Client: The target is a CENP-V/GFA domain-containing protein from Alphaproteobacteria: MTLYKGSCHCGAIAVELETETDPAEIDVRECQCSFCRAHGAVSASDSNGLIRYIERKPGSIHRYRFGSKTCDFIICRHCGVYLGATMEDDETPGYSTTQIKHFEDRALFTKQTKHPDYDGEPLEYRLARRRKNWTPIAG

The starting binder is a nanobody: QVQLVESGGGLVQAGGSLRLSCAASGIILSKLRVAWYRQDPGKQRALVARINFGGETYYDDSVKGRFTISRDNAKNTVHLQMNSLKPEDTAVYYCNALDVREFRRYWGQGTQVTVSS

Consultant: The structures and binding effects discussed here all come from predictions rather than measurements.

Client: Numbering each chain sequentially, the first variant has Phe53Asn and Arg104Phe. The binder's Phe53, in CDR2, rests on the target's Thr92, Pro93 and Pro136, while Arg104, in CDR3, grazes its Leu50. Does it gain or lose affinity?

Consultant: It is predicted to lose a great deal, and no reliable pose emerges. Small, polar asparagine probably covers the prolines poorly, though either replacement could be responsible. The starting sequence remains the working design.

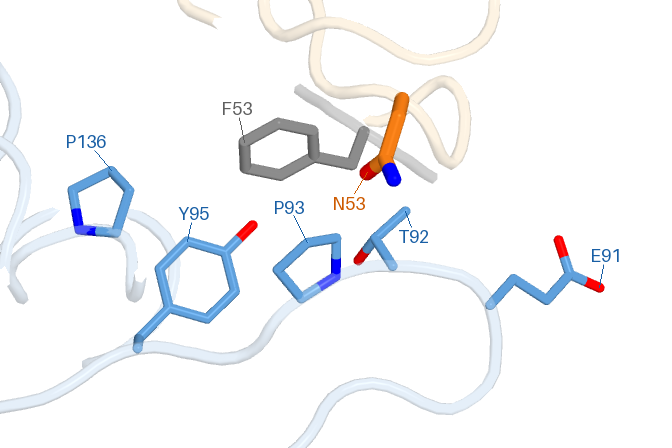
Phe53Asn overlaid on the earlier pose near Thr92, Pro93 and Pro136, with the old side chain gray, the new one orange and target residues blue. Here and below, any dashes link polar atoms that lie close in one sampled model; only those that persist from model to model count as bonds in the text.

Client: What do Tyr58Phe, Leu98Ile and Arg105Phe do to the interaction? On the target, Tyr58 touches Lys132, Leu98 touches Leu50 and Pro136, and Arg105 forms a salt bridge with Glu18 and a hydrogen bond to the Asn48 backbone.

Consultant: They loosen it in the prediction, leaving the pose uncertain, and are dropped. The first two are conservative, so I suspect Arg105Phe, which removes both the charge and the hydrogen-bond donors.

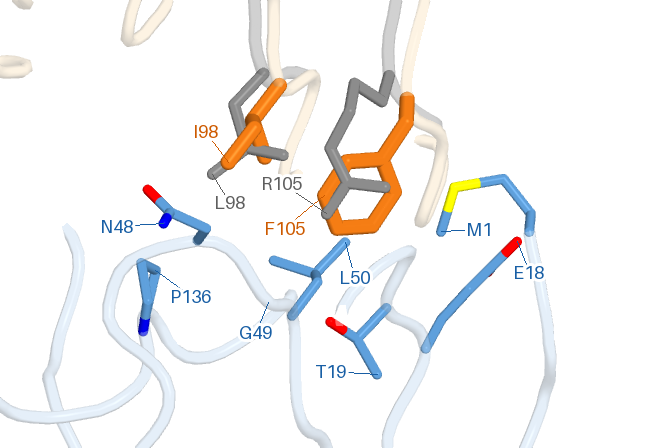
Arg105Phe and Leu98Ile near the target's Glu18, Asn48, Leu50 and Pro136.

Client: What is the expected outcome of Val100Asn with Arg105Lys? Val100 sits against the target's Leu50 and Pro93, its backbone bonding to Gly139's, and Arg105 holds Glu18 and Asn48.

Consultant: Probably much diminished binding, with no dependable pose. Lysine keeps the charge but lacks arginine's spread of donors, and asparagine brings polarity to a nonpolar contact. Either could matter, and neither is kept.

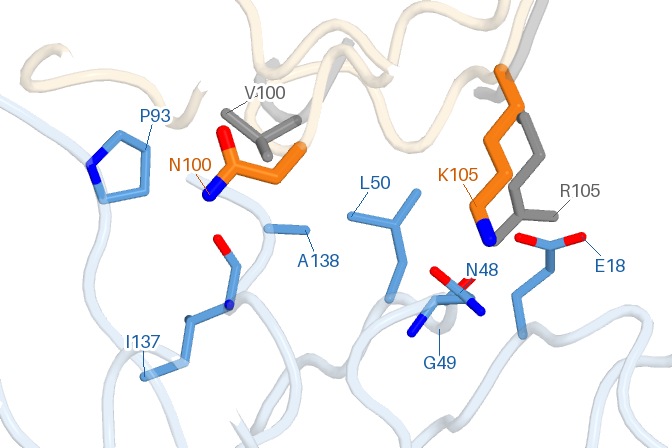
Val100Asn and Arg105Lys overlaid on the earlier pose near the target's Glu18, Asn48, Leu50 and Pro93.

Client: Does a variant with Arg33Leu and Glu56Leu gain or lose affinity? Arg33, in CDR1, hydrogen-bonds to the target's Ser47 backbone, and Glu56 only brushes its Arg131.

Consultant: It loses predicted affinity and is set aside. The pose is unresolved, but a leucine side chain cannot donate that hydrogen bond, which may contribute alongside the lost charge at 56.

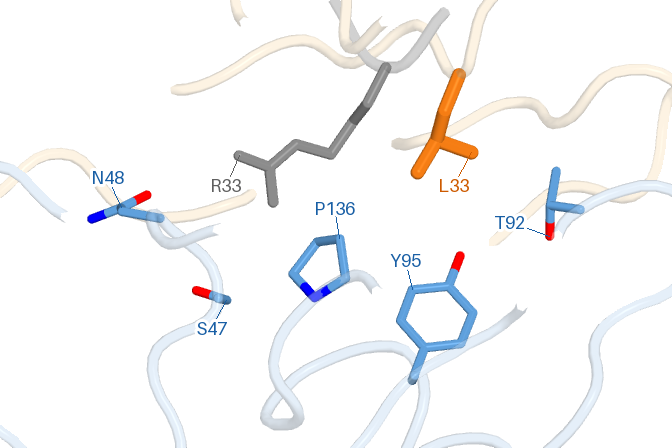
Arg33Leu near the target's Ser47 and Asn48.

Client: How do Phe53Tyr and Leu98Phe affect the interaction? Phe53 lies on the target's Thr92, Pro93 and Pro136, and Leu98 on its Leu50 and Pro136.

Consultant: They are predicted to loosen it sharply, with no convincing pose, so the working design stands. Both enlarge side chains that meet Pro136, making crowding a plausible cause.

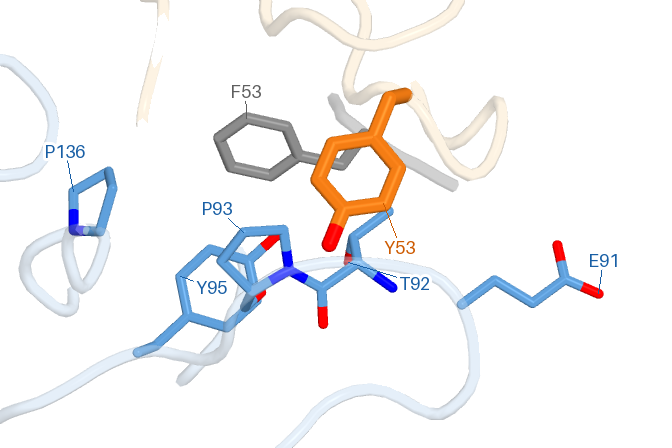
Phe53Tyr overlaid on the earlier pose near the target's Thr92, Pro93 and Pro136.

Client: What should I expect from Thr57Leu, Leu98Ile and Arg101Glu? Only Leu98 has steady target contacts, with Leu50 and Pro136.

Consultant: Probably unchanged binding, and the variant is not adopted. Ile98 keeps Leu50 but leaves Pro136, positions 57 and 101 stay clear of the target, and the binder's Arg45 gains a salt bridge with the target's Glu20. Isoleucine seems tolerated at 98.

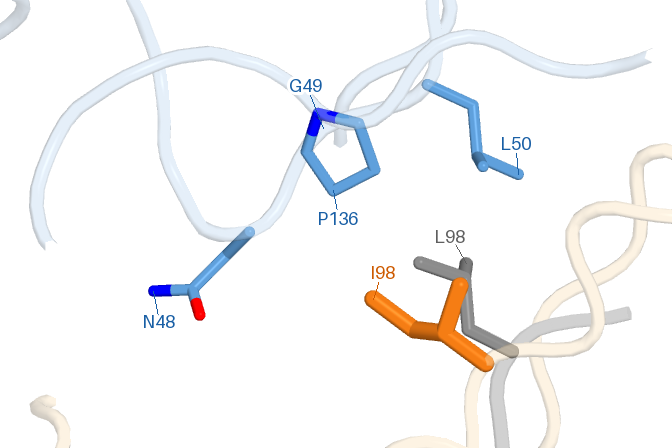
Leu98Ile near the target's Leu50 and Pro136.

Client: Is affinity gained or lost with Arg33Gln and Tyr58Phe? Arg33 bonds to the target's Ser47 backbone, and Tyr58 leans on its Lys132.

Consultant: It is gained in the prediction, and this becomes the working design. Gln33 keeps the hydrogen bond and Phe58 the packing, suggesting that neither the charge nor the hydroxyl is needed. Elsewhere, the binder's Tyr37 and Trp107 lose hydrogen bonds to the target's Asn48 and Glu20, and Leu98 leaves Pro136, so the contacts don't explain the gain.

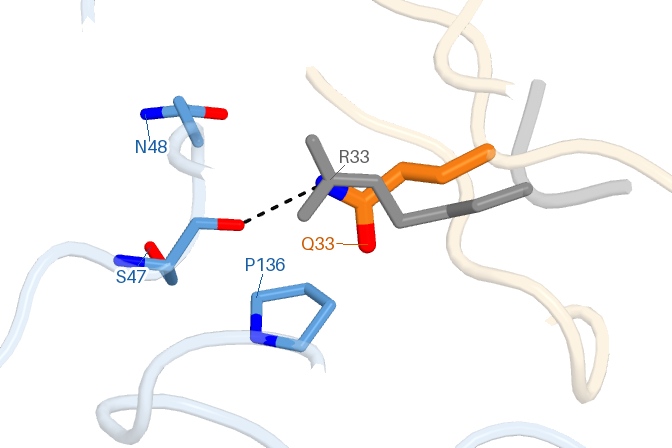
Arg33Gln near the target's Ser47 and Asn48.

Client: What do Asn52Val, Phe58Asp and Arg104Ile do to the interaction? Asn52 lightly touches the target's Tyr95 and Arg131, Phe58 packs against its Lys132, and Arg104 skims its Leu50.

Consultant: They loosen it greatly in the prediction, leave no trustworthy pose and are discarded. Aspartate might seem a natural partner for lysine, but it gives up a ring that can lie along the lysine's hydrocarbon stem. The other replacements may contribute too.

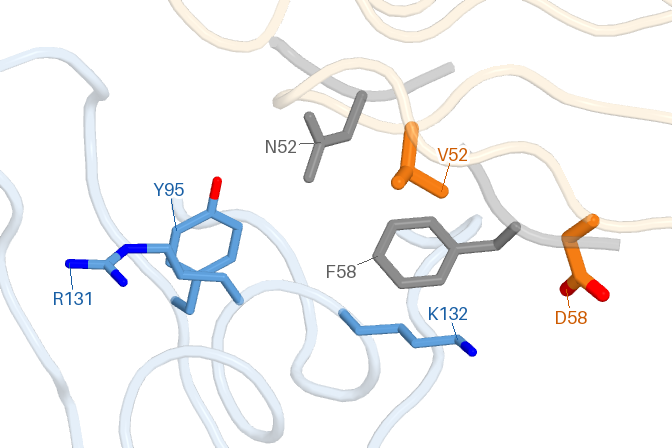
Phe58Asp and Asn52Val near the target's Tyr95, Arg131 and Lys132.

Client: What is the expected outcome of Asn52Ala with Phe103Ile? Asn52 is peripheral, while Phe103, in CDR3, nestles among the target's Leu3, Glu16, Glu18, Leu50, Ile51, Arg52 and Ala138.

Consultant: Probably far weaker binding, without a settled pose, so both are dropped. That patch lies mostly on strands, and branched isoleucine likely covers it less well than a flat ring, though Asn52Ala isn't cleared.

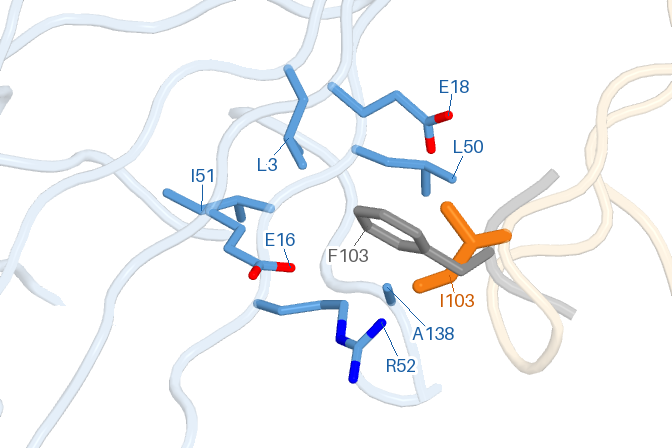
Phe103Ile among the target's Glu18, Leu50, Ile51 and Arg52.

Client: Does the variant with Phe53Met and Leu98Ile gain or lose affinity? Phe53 now touches the target's Pro93 and Pro136, and Leu98 its Leu50.

Consultant: It gains predicted affinity and becomes the working design. Met53 reaches Thr92 and Tyr95 instead, and Ile98 stays on Leu50, although Val100 loses its backbone bond to the target's Gly139 and Phe103 leaves Ala138. Flexible, nonpolar methionine may fit this edge better than a ring. Leu98Ile appeared earlier in a neutral variant, which hints at Met53 without isolating it.

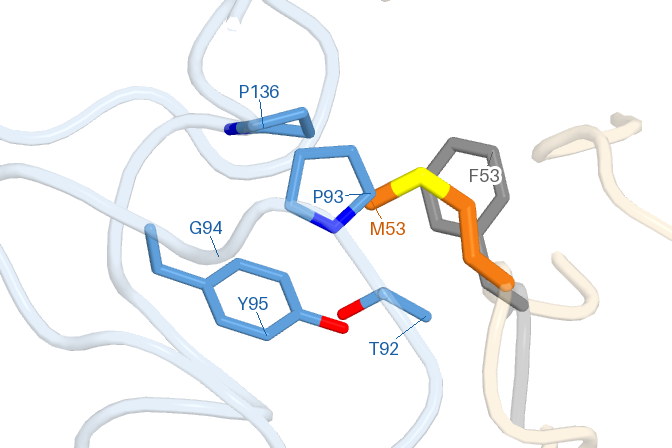
Phe53Met near the target's Thr92, Pro93, Tyr95 and Pro136.

Client: How does the interaction respond to Gly54Val, Phe58Leu and Phe103Asn? Gly54 just reaches the target's Thr92, Phe58 rests on Lys132, and Phe103 covers the strand patch around Leu50.

Consultant: It is predicted to loosen severely, with no credible pose, and nothing is kept. Two packing rings disappear at once, and valine may also strain the CDR2 turn where glycine sat.

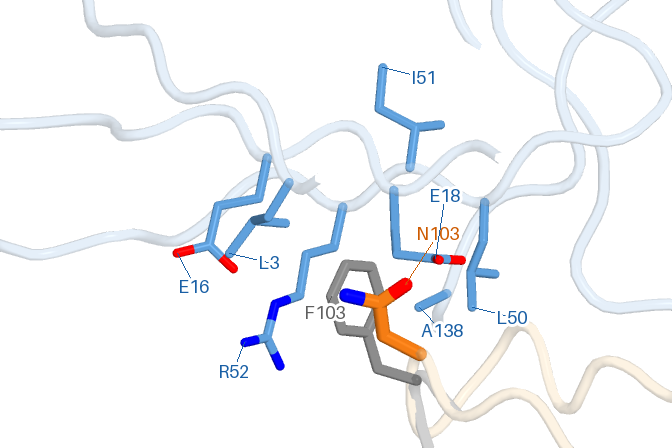
Phe103Asn overlaid on the earlier pose among the target's Glu18, Leu50, Ile51 and Arg52.

Client: What is expected of Asn52Phe with Arg105Glu? Asn52 grazes the target's Tyr95 and Arg131. Arg105 touches its Met1 and Glu20, pairs with Glu18 and bonds to the Asn48 backbone.

Consultant: Probably much poorer binding, with the pose undetermined, so the working design stays. Glutamate at 105 would face two acidic target residues and likely be repelled. A bulky ring at 52 could add trouble.

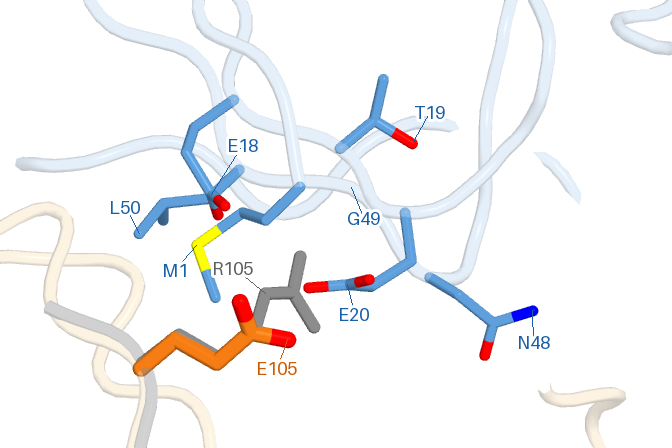
Arg105Glu overlaid on the earlier pose near the target's Glu18, Glu20 and Asn48.

Client: Is affinity gained or lost when Arg105Glu comes with Phe103Leu? The original residues are neighbors on the target, both contacting Glu18, with Phe103 also on Leu50, Ile51 and Arg52.

Consultant: Much is lost in the prediction, no firm pose appears, and the pair is dropped. Charge reversal probably combines with thinner packing, though their shares cannot be separated.

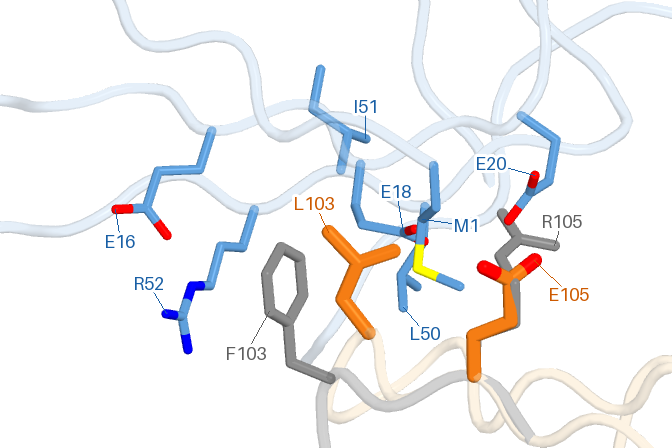
Phe103Leu and Arg105Glu overlaid on the earlier pose near the target's Glu18, Glu20, Leu50 and Arg52.

Client: What do Gly54His, Phe103Tyr and Arg105Pro do to the interaction? Gly54 sits by the target's Thr92, Phe103 on the strand patch, and Arg105 by Glu18 and Asn48.

Consultant: They are predicted to loosen it markedly, with no reliable pose, and are left behind. Proline removes arginine's polar contacts and constrains the CDR3 backbone. That could suffice, so this says little about tyrosine at 103.

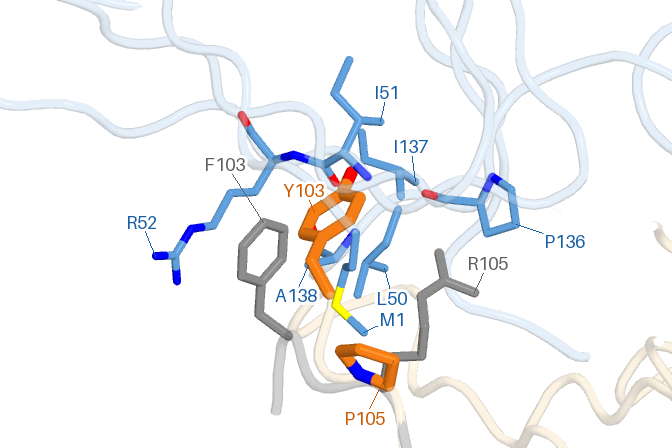
Phe103Tyr and Arg105Pro overlaid on the earlier pose near the target's Leu50, Ile51 and Arg52.

Client: What outcome is expected for Phe58Met, Ile98Leu and Phe103Ile? Phe58 contacts the target's Lys132, Ile98 its Leu50, and Phe103 the surrounding strands.

Consultant: Probably greatly diminished binding, again with an uncertain pose, so none is retained. Leucine at 98 served in earlier working designs, which points toward the lost rings. This is the second steep decline involving Phe103Ile.

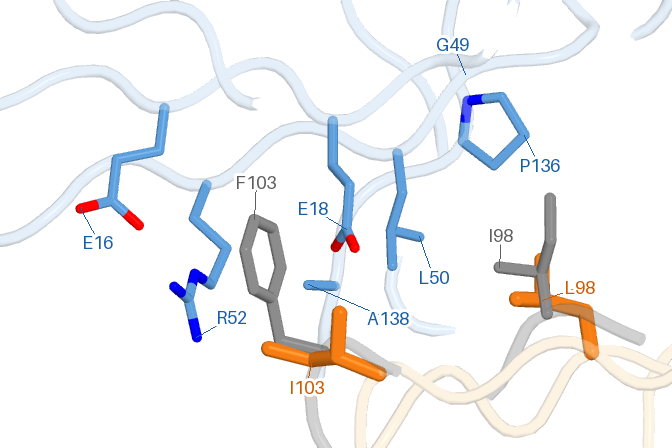
Phe103Ile and Ile98Leu near the target's Glu18, Leu50, Arg52 and Pro136.

Client: Does a variant with Phe58Tyr and Arg105Leu gain or lose affinity? Phe58 lies against the target's Lys132, and Arg105 makes its polar contacts with Glu18 and Asn48.

Consultant: It loses predicted affinity and is not kept. Tyr58 still meets Lys132, while Leu105 packs against Met1, Glu18, Gly49 and Leu50 without the salt bridge or hydrogen bond. The binder's Phe103 regains Ala138, and its Leu47 leaves the target's Asn48. Nonpolar packing seems a poor substitute for arginine's bonds, though the restored hydroxyl at 58 may also cost something.

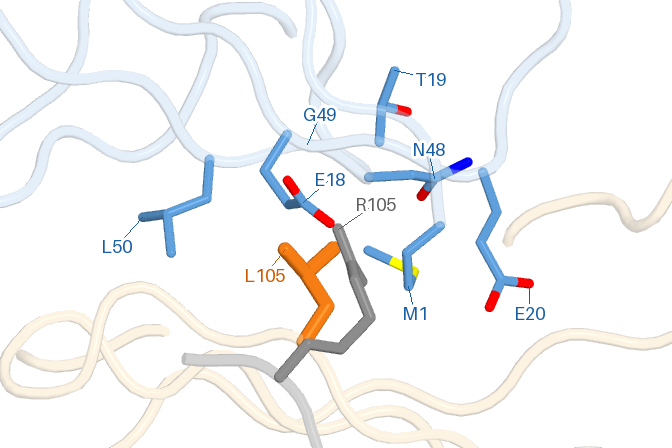
Arg105Leu near the target's Met1, Glu18, Gly49 and Leu50.

Client: What happens to the interaction with Gln33Thr, Arg50Ser and Asn52Lys? Gln33 bonds to the target's Ser47 backbone. The binder's Arg50 bonds to Ser47, Asn48 and the Lys132 backbone, and Asn52 hardly touches Tyr95 and Arg131.

Consultant: It tightens in the prediction, giving a new working design with a shifted pose. Lys52 forms a salt bridge with the target's Asp89, hydrogen-bonds to Tyr95 and the backbones of Glu91 and Pro93, and lies along residues 91 to 93. Thr33 rests on Pro93, while Ser50 has no steady contact.

In the framework, Tyr37 gains a bond to the target's Ser47 backbone and Gln44 bonds to Thr21 and Asp46. The binder's Leu47 leaves Asn48, and Met53 leaves Thr92 and Tyr95. A long, positive side chain plausibly suits this acidic loop, and the smaller residues may permit the shift, but the three share the credit.

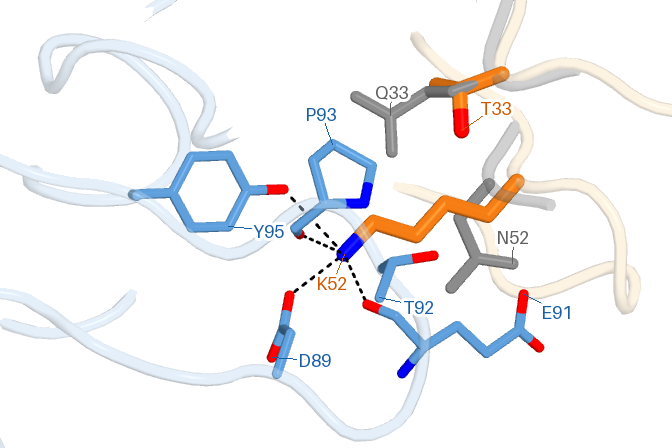
Asn52Lys and Gln33Thr near the target's Asp89, Glu91, Pro93 and Tyr95, with the old binder overlaid on the new pose.

Client: What is the expected outcome of Lys52Arg with Phe103Leu? Lys52 engages the target's Asp89 loop, and Phe103 touches its Glu16, Glu18, Leu50, Ile51, Arg52 and Ala138.

Consultant: Probably much weaker binding, with no dependable pose, so neither is adopted. Arginine's broader tip may not fit where lysine's does, but Phe103Leu has accompanied a large decline before and could explain this one.

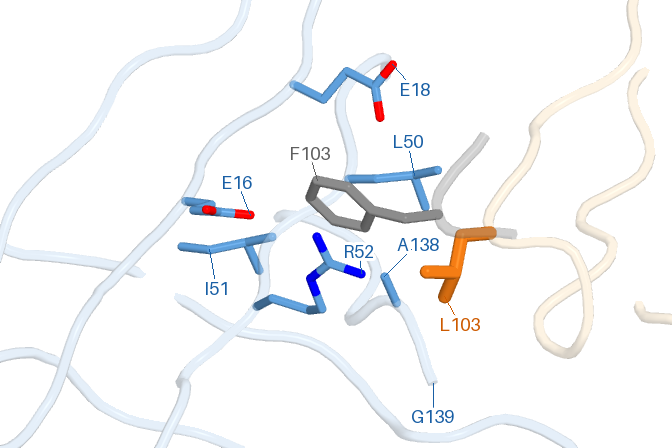
Phe103Leu among the target's Glu18, Leu50, Ile51, Arg52 and Ala138.

Client: Which design comes out best overall?

Consultant: The one carrying Arg33Thr, Arg50Ser, Asn52Lys, Phe53Met, Tyr58Phe and Leu98Ile. Its predicted binding is far better than the start's, and its interface is modelled with confidence: QVQLVESGGGLVQAGGSLRLSCAASGIILSKLTVAWYRQDPGKQRALVASIKMGGETFYDDSVKGRFTISRDNAKNTVHLQMNSLKPEDTAVYYCNAIDVREFRRYWGQGTQVTVSS

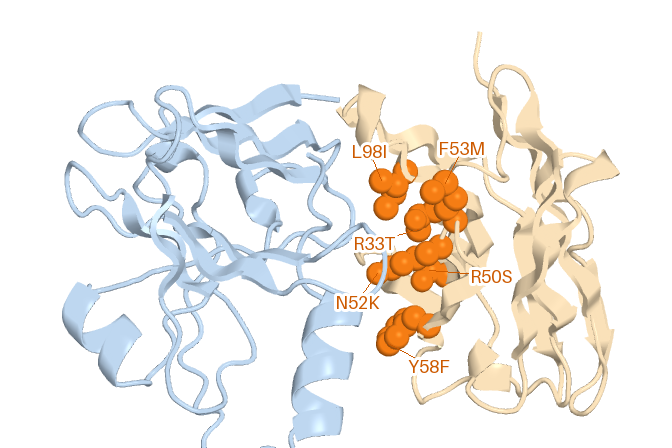
The final complex, with the target pale blue, the binder pale orange and side chains that differ from the start as orange spheres.

Client: What does this target want from a binder?

Consultant: The predictions favor phenylalanine at binder position 103, over the target's strands around Leu50, and arginine at 105, which in the final pose bonds to the backbone of Ser47, Asn48 and Gly49 rather than pairing with Glu18. Every variant replacing either fares worse, though always with other replacements present.

They also favor lysine at 52 for the acidic Asp89 loop, together with small residues at 33 and 50. Phenylalanine at 58 suits the target's Ala128, Arg131 and Lys132, and modest nonpolar side chains at 98 and 100 suit Pro136 and Ala138. The framework contributes too, with Tyr37, Gln44 and Arg45 bonding around the target's Glu20, Thr21 and residues 46 to 48, and Asp60 pairing with Lys132.

The predictions argue against removing the rings at 58 or 103 and against an acidic or nonpolar residue at 105. More tentatively, they disfavor polar residues at 53 or 100 and added bulk at 54 or 98.